User: Which surface of the bacterial DUF4287 domain-containing protein does this minibinder cover?

Target: MTTQPMTGNPASPAPKGPASYFPSIEKTYGQPIEHWIGLVREQHAAGTVRHGELVAWLKTEHGLGHGHANAVVAHTLGLIKAEA

Starting binder: NELFEDVRELIEDSIKDSKDPEFREVLEDILEEVEEHRYDKNLRRVLRRIMDEKRPRLRKIAARLAEKGEEDAVAFIEALFVFFGIQIDAEEED

In silico complex, binder last:
Amino acid sequence: MTTQPMTGNPASPAPKGPASYFPSIEKTYGQPIEHWIGLVREQHAAGTVRHGELVAWLKTEHGLGHGHANAVVAHTLGLIKAEA
Amino acid sequence: NELFEDVRELIEDSIKDSKDPEFREVLEDILEEVEEHRYDKNLRRVLRRIMDEKRPRLRKIAARLAEKGEEDAVAFIEALFVFFGIQIDAEEED
Repeated sequence: MTTQPMTGNPASPAPKGPASYFPSIEKTYGQPIEHWIGLVREQHAAGTVRHGELVAWLKTEHGLGHGHANAVVAHTLGLIKAEA
Repeated sequence: NELFEDVRELIEDSIKDSKDPEFREVLEDILEEVEEHRYDKNLRRVLRRIMDEKRPRLRKIAARLAEKGEEDAVAFIEALFVFFGIQIDAEEED
């Protein structure tokens, strides 16, 4: 049941983590989620590696809300860790 | 101690930002438990236990906030699970 699609109103698995809120971020700020991930990757590569610093940067320089900034940063750091 | 400081900073900032009393209460409980284990050499095991215990309540809060259209707050709750998962996984490597 959890992963089996159905016509009309599928009983899809409830996404946990980033997929559940990416549409909200894209709608609010008018850019695809990859845009925000890319910005965080660039800052991380430039030496800003701590979660709190990256969150503050997104809020100050790009005007993201607190929850959205935390979500983008947490997701991106998870990607970076998985790629290492 | 870097783990403790990162966790404390995240939770404290979120308590200050939270407008939902039930969510703030859960965050305060998490912070208190983390602080009780500040110097525990098995802090990651404590974090795993805390998250396992709080997950059902956090999921219910997230569902309620989603029904109210509080999308920023929902995103934050999901970010907690991601953040804690990263920290816990970092220490499971030998």

Advisor: A mostly helical one. Binder helix 4 lies across target Y21, S24 and the stretch from H66 to G78, while helix 1 reaches target R50 and H66. Every structure and binding outcome here comes from computation, not experiment.

User: The starting binder is the first template. What do the mutations E9D and E78K do?

Advisor: E9 forms a salt bridge with target R50, and E78 rests on target Y21. The variant underperforms in silico. K78 gains a hydrogen bond to target S20, but the shorter D9 hardly reaches R50, which may contribute.

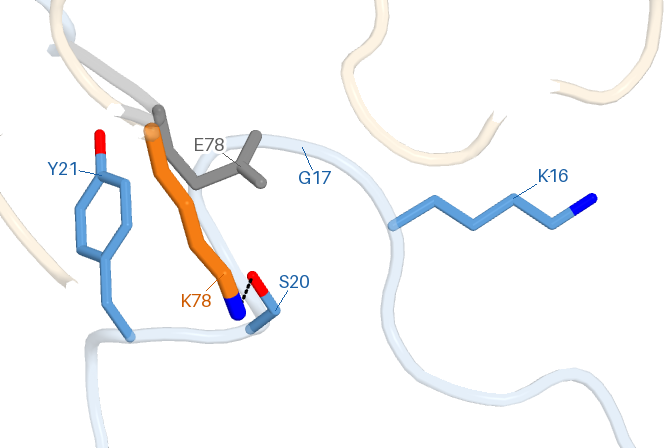
E78K beside target K16, G17, S20 and Y21, with the old side chain gray, the new one orange and target residues blue. Each close-up shows one of several predicted models, with close polar atoms joined by dashes; some don't hold up in repeat predictions, and the text doesn't count them.

User: And N1S with A79G?

Advisor: N1 has no steady target contact; A79 sits against target N70 and A71. This pair outperforms in silico and becomes the template. G79 only grazes the target, while binder F76 gains a backbone hydrogen bond to N70. Losing the methyl group may let the helices settle closer.

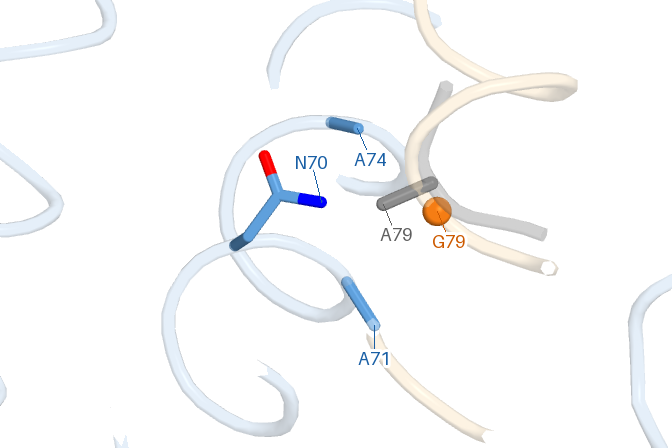
A79G with target N70, A71 and A74.

User: What about D6N, V74A and F76G?

Advisor: D6 makes a salt bridge with target R50, V74 has no stable partner, and F76 covers target H66, G67 and N70. In silico, the trio outperforms by a wide margin, so it is the new template. N6 hydrogen-bonds to R50, and binder A74 meets target Y21. G76 keeps the bond to N70 and adds a backbone-to-backbone one with G67. Smaller side chains probably permit a closer approach, though no single mutation can take the credit.

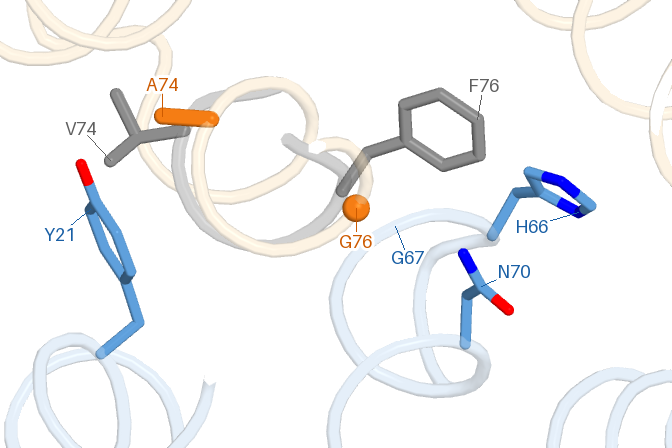
F76G and V74A with target Y21, H66, G67 and N70.

User: How does a step with A62E and A75D fare?

Advisor: A62 brushes target Y21, and A75 nestles between target Y21 and H68. The design underperforms badly in silico, with no reliable placement predicted. Burying a carboxylate between those rings is a plausible cause.

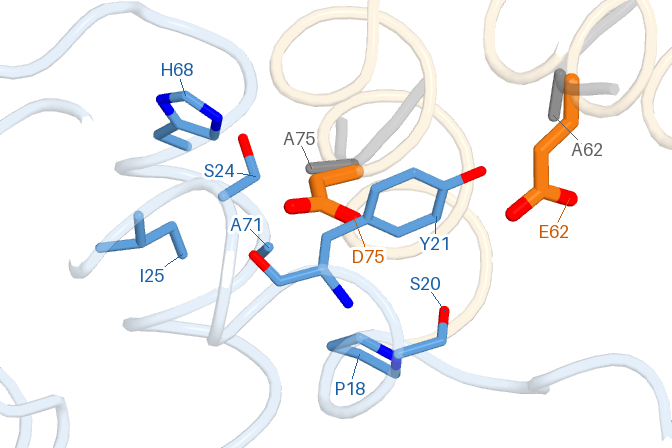
A75D and A62E, laid onto the template's pose, near target Y21, S24, H68 and A71.

User: Suppose the mutations are N6M and A75I.

Advisor: N6 hydrogen-bonds to target R50; A75 touches target Y21 and H68. These underperform heavily in silico. M6 loses its contact, while I75 additionally reaches target I25. Binder L10 and S14 lose their partners, so the added bulk may push the chains apart.

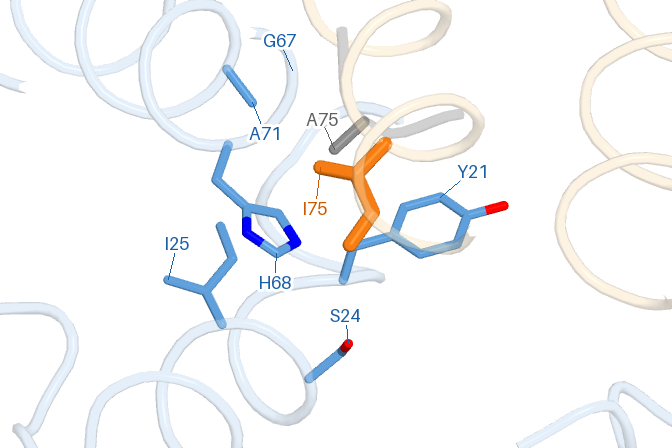
A75I among target Y21, I25, G67 and H68.

User: What happens with V82I and F83R?

Advisor: V82 lies against target P18 and A74, and F83 against target H51. In silico the result underperforms sharply, and its docking is uncertain. Trading an aromatic ring for a charge may spoil a nonpolar contact, or isoleucine may crowd its site.

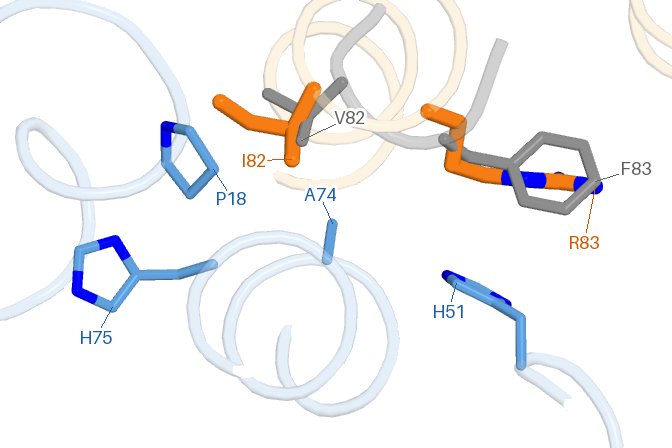
V82I and F83R near target P18, H51, A74 and H75.

User: And R8S with D13L?

Advisor: R8 makes no lasting target contact, and D13 skims target H66. The variant ties in silico, and the template stays. S8 remains free and L13 meets target G52, suggesting that both positions are peripheral.

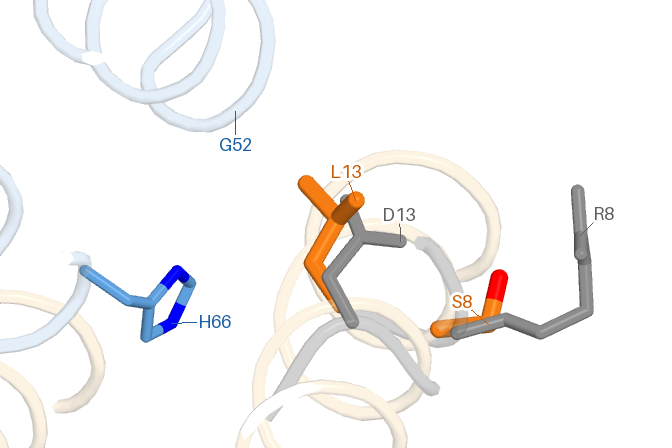
D13L and R8S with target G52 and H66.

User: What do G76P and E78S do?

Advisor: The G76 backbone bonds to target G67 and N70. E78 bonds to the backbone of target G17 and lies along target P18 and Y21. This step underperforms severely in silico, yielding no trustworthy pose. Proline lacks a backbone NH and distorts helices, and serine is probably too short to replace glutamate.

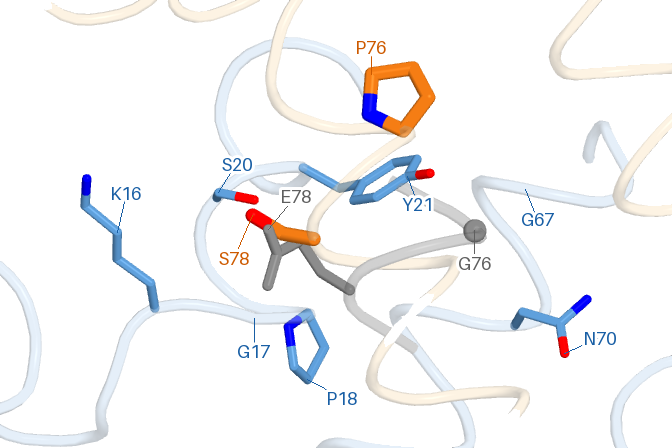
E78S and G76P near target G17, P18, Y21, G67 and N70.

User: How about S14Q and A75V?

Advisor: S14 hydrogen-bonds to target H66, and A75 sits between target Y21 and H68. Together they underperform by a large margin in silico. Q14 loses the bond. V75 keeps both neighbours, but binder A66 and E71 lose contacts nearby, hinting that even valine is too large.

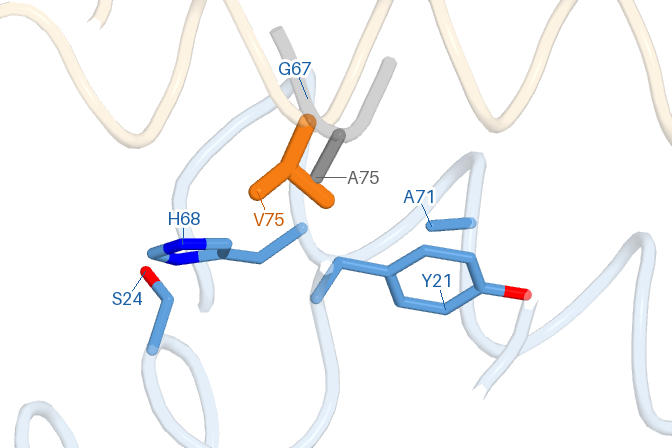
A75V with target Y21, S24, G67 and H68.

User: What comes of D72N and A74M?

Advisor: D72 bonds to the backbone of target G67 and H68 and to the H68 side chain; binder A74 touches target Y21. The pair underperforms greatly in silico. N72 keeps only the backbone bonds, M74 still meets Y21, and binder G76 loses its bond to G67. The carboxylate may suit this helix start, where backbone NH groups are exposed, or methionine may hinder close approach.

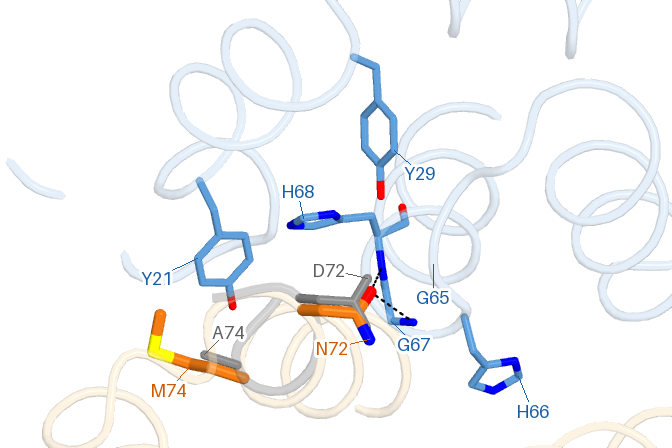
D72N and A74M with target Y21, G65, G67 and H68.

User: And E78R, L80Q and V82Y?

Advisor: E78 holds target G17, P18 and Y21, L80 grazes target N70, and V82 touches target P18 and A74. In silico, this combination underperforms steeply. The pose shifts: R78 retains only Y21, Q80 meets N70, and Y82 exchanges P18 for target H75. The larger side chains likely displace helix 4.

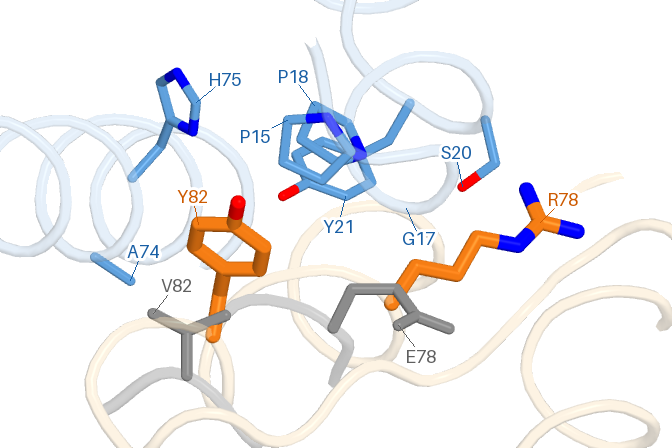
V82Y and E78R near target G17, P18, Y21, A74 and H75.

User: What about N6T with A66L?

Advisor: N6 bonds to target R50, and binder A66, on helix 3, touches target Y21. The design underperforms substantially in silico. T6 merely brushes target H51, L66 leaves Y21, and the bond from binder G76 to target G67 disappears. Threonine may be too short for R50, and leucine may fit poorly beside Y21.

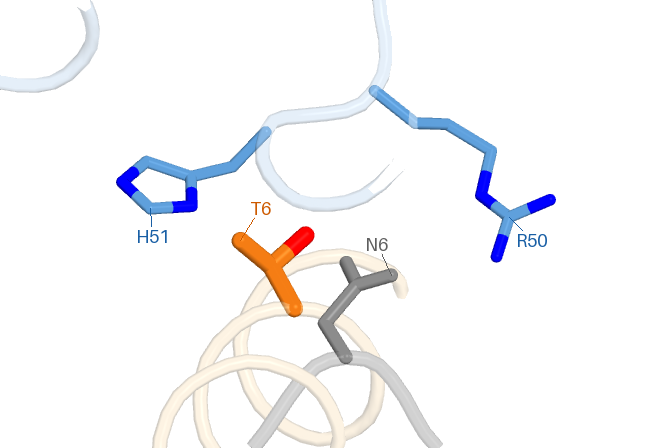
N6T with target R50 and H51.

User: How do E9L, A66E and E71L compare?

Advisor: E9 pairs with target R50, binder A66 touches target Y21, and E71 contacts Y21 and hydrogen-bonds to target S24. They come out about level in silico, leaving the template unchanged. L9 lies against target R50 and G52, and L71 against Y21 and S24. E66 gains a salt bridge to target K16 and a hydrogen bond to Y21, perhaps offsetting the lost polar contacts.

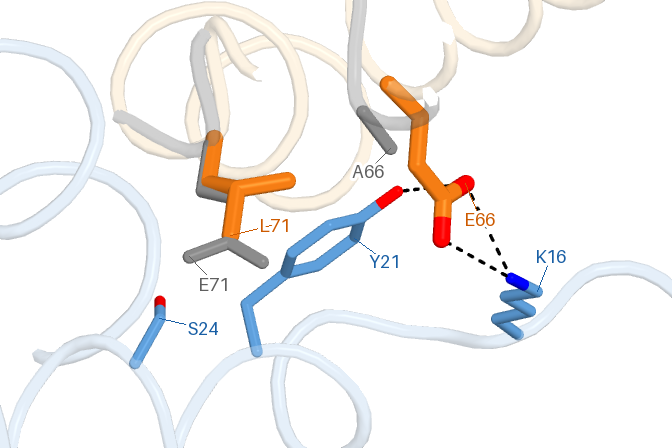
E71L and A66E with target K16, Y21 and S24.

User: And D17H with A75W?

Advisor: D17 rests on target H66, and A75 on target Y21 and H68. This variant underperforms drastically in silico, and no dependable complex emerges. Tryptophan probably cannot fit the space alanine occupies.

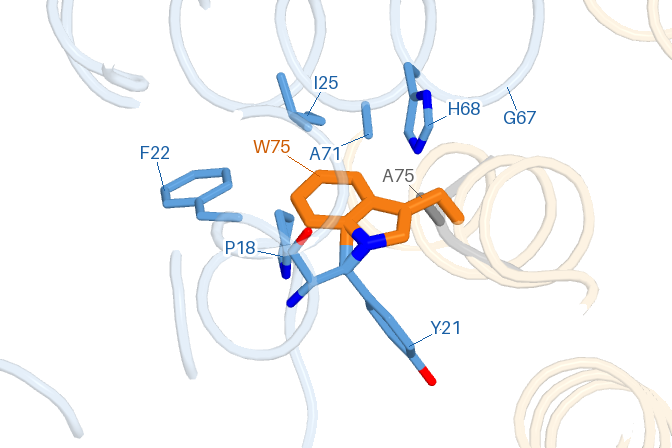
A75W among target P18, Y21, F22, I25 and H68.

User: What follows from E78G and F83L?

Advisor: E78 engages target G17, P18 and Y21, while F83 leans on target H51. In silico the pair underperforms by a long way. G78 scarcely reaches the target, and L83 trades H51 for target A74. Binder D17 gains a salt bridge to target K59, which apparently cannot compensate.

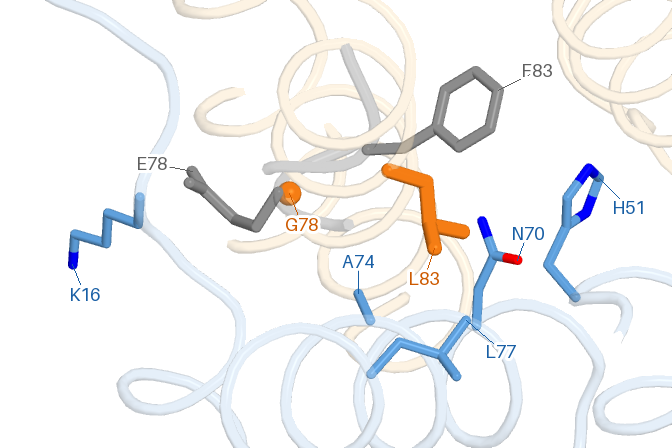
E78G and F83L, with the old binder laid onto the new pose, near target K16, H51 and A74.

User: What about L10I, D13N and S14E?

Advisor: L10 spans target H51 and N70, D13 skims target H66, and S14 bonds to it. The step underperforms strongly in silico. I10 loses N70 and N13 remains marginal, but E14 bonds to both H66 and N70. With such gains, the contacts do not readily explain the drop.

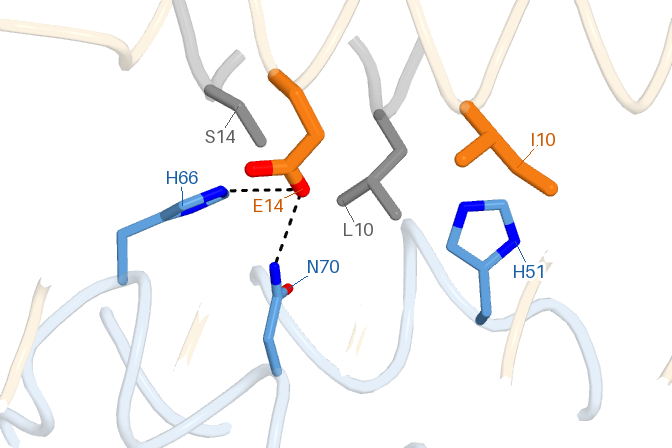
L10I and S14E with target H51, H66 and N70.

User: And A62S with A66L?

Advisor: A62 grazes target Y21, and binder A66 rests against it. These underperform in silico. Neither new residue holds a contact, and binder A74 also loses Y21. Since glutamate is tolerated at 66 alongside other mutations, leucine's branched, nonpolar shape may matter more than its size.

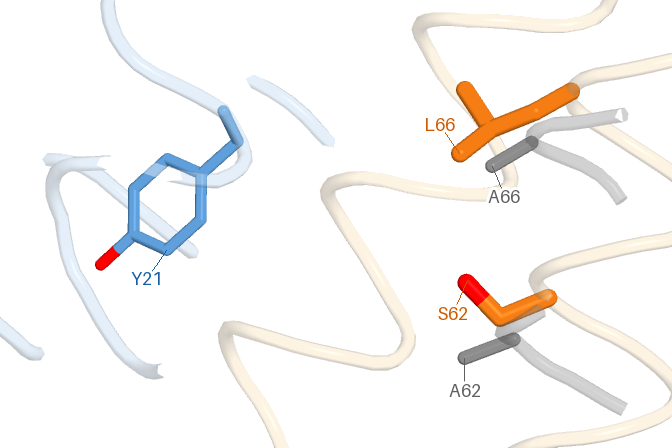
A66L and A62S beside target Y21.

User: Which design is best overall?

Advisor: The template carrying N1S, D6N, V74A, F76G and A79G. It far outperforms the start in silico, with a confidently predicted interface.

Final binder: SELFENVRELIEDSIKDSKDPEFREVLEDILEEVEEHRYDKNLRRVLRRIMDEKRPRLRKIAARLAEKGEEDAAAGIEGLFVFFGIQIDAEEED

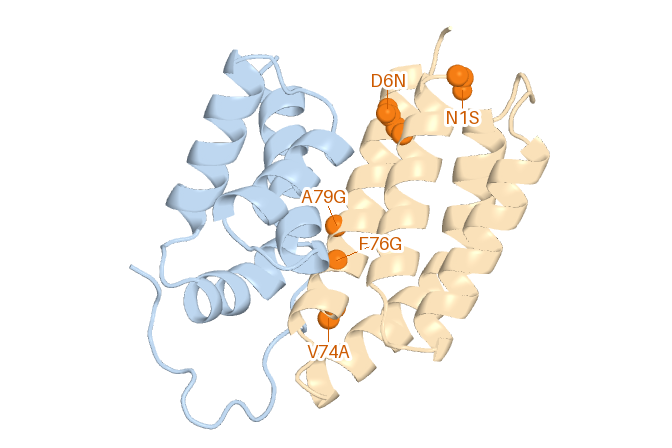
The final complex, with the target pale blue, the binder pale orange and side chains that differ from the start as orange spheres.

User: So what does this target want from a binder?

Advisor: The predictions favor a small-sided helix 4: glycine at binder 76 and 79 against target G67 and N70, and alanine at 74 and 75 beside target Y21. Around these, they favor acidic D72 at target G67 and H68, E78 reaching target G17, and nonpolar V82 and F83 at target P18 and H51. On helix 1, they favor N6 and S14 hydrogen-bonding to target R50 and H66, with L10 against H51 and N70.

Binder positions 8, 9, 13 and 71 appear more tolerant. The predictions argue against anything larger than alanine at 75, proline at 76, leucine at 66, and replacing E78 or F83. Because every step combines mutations, each of these preferences remains an inference.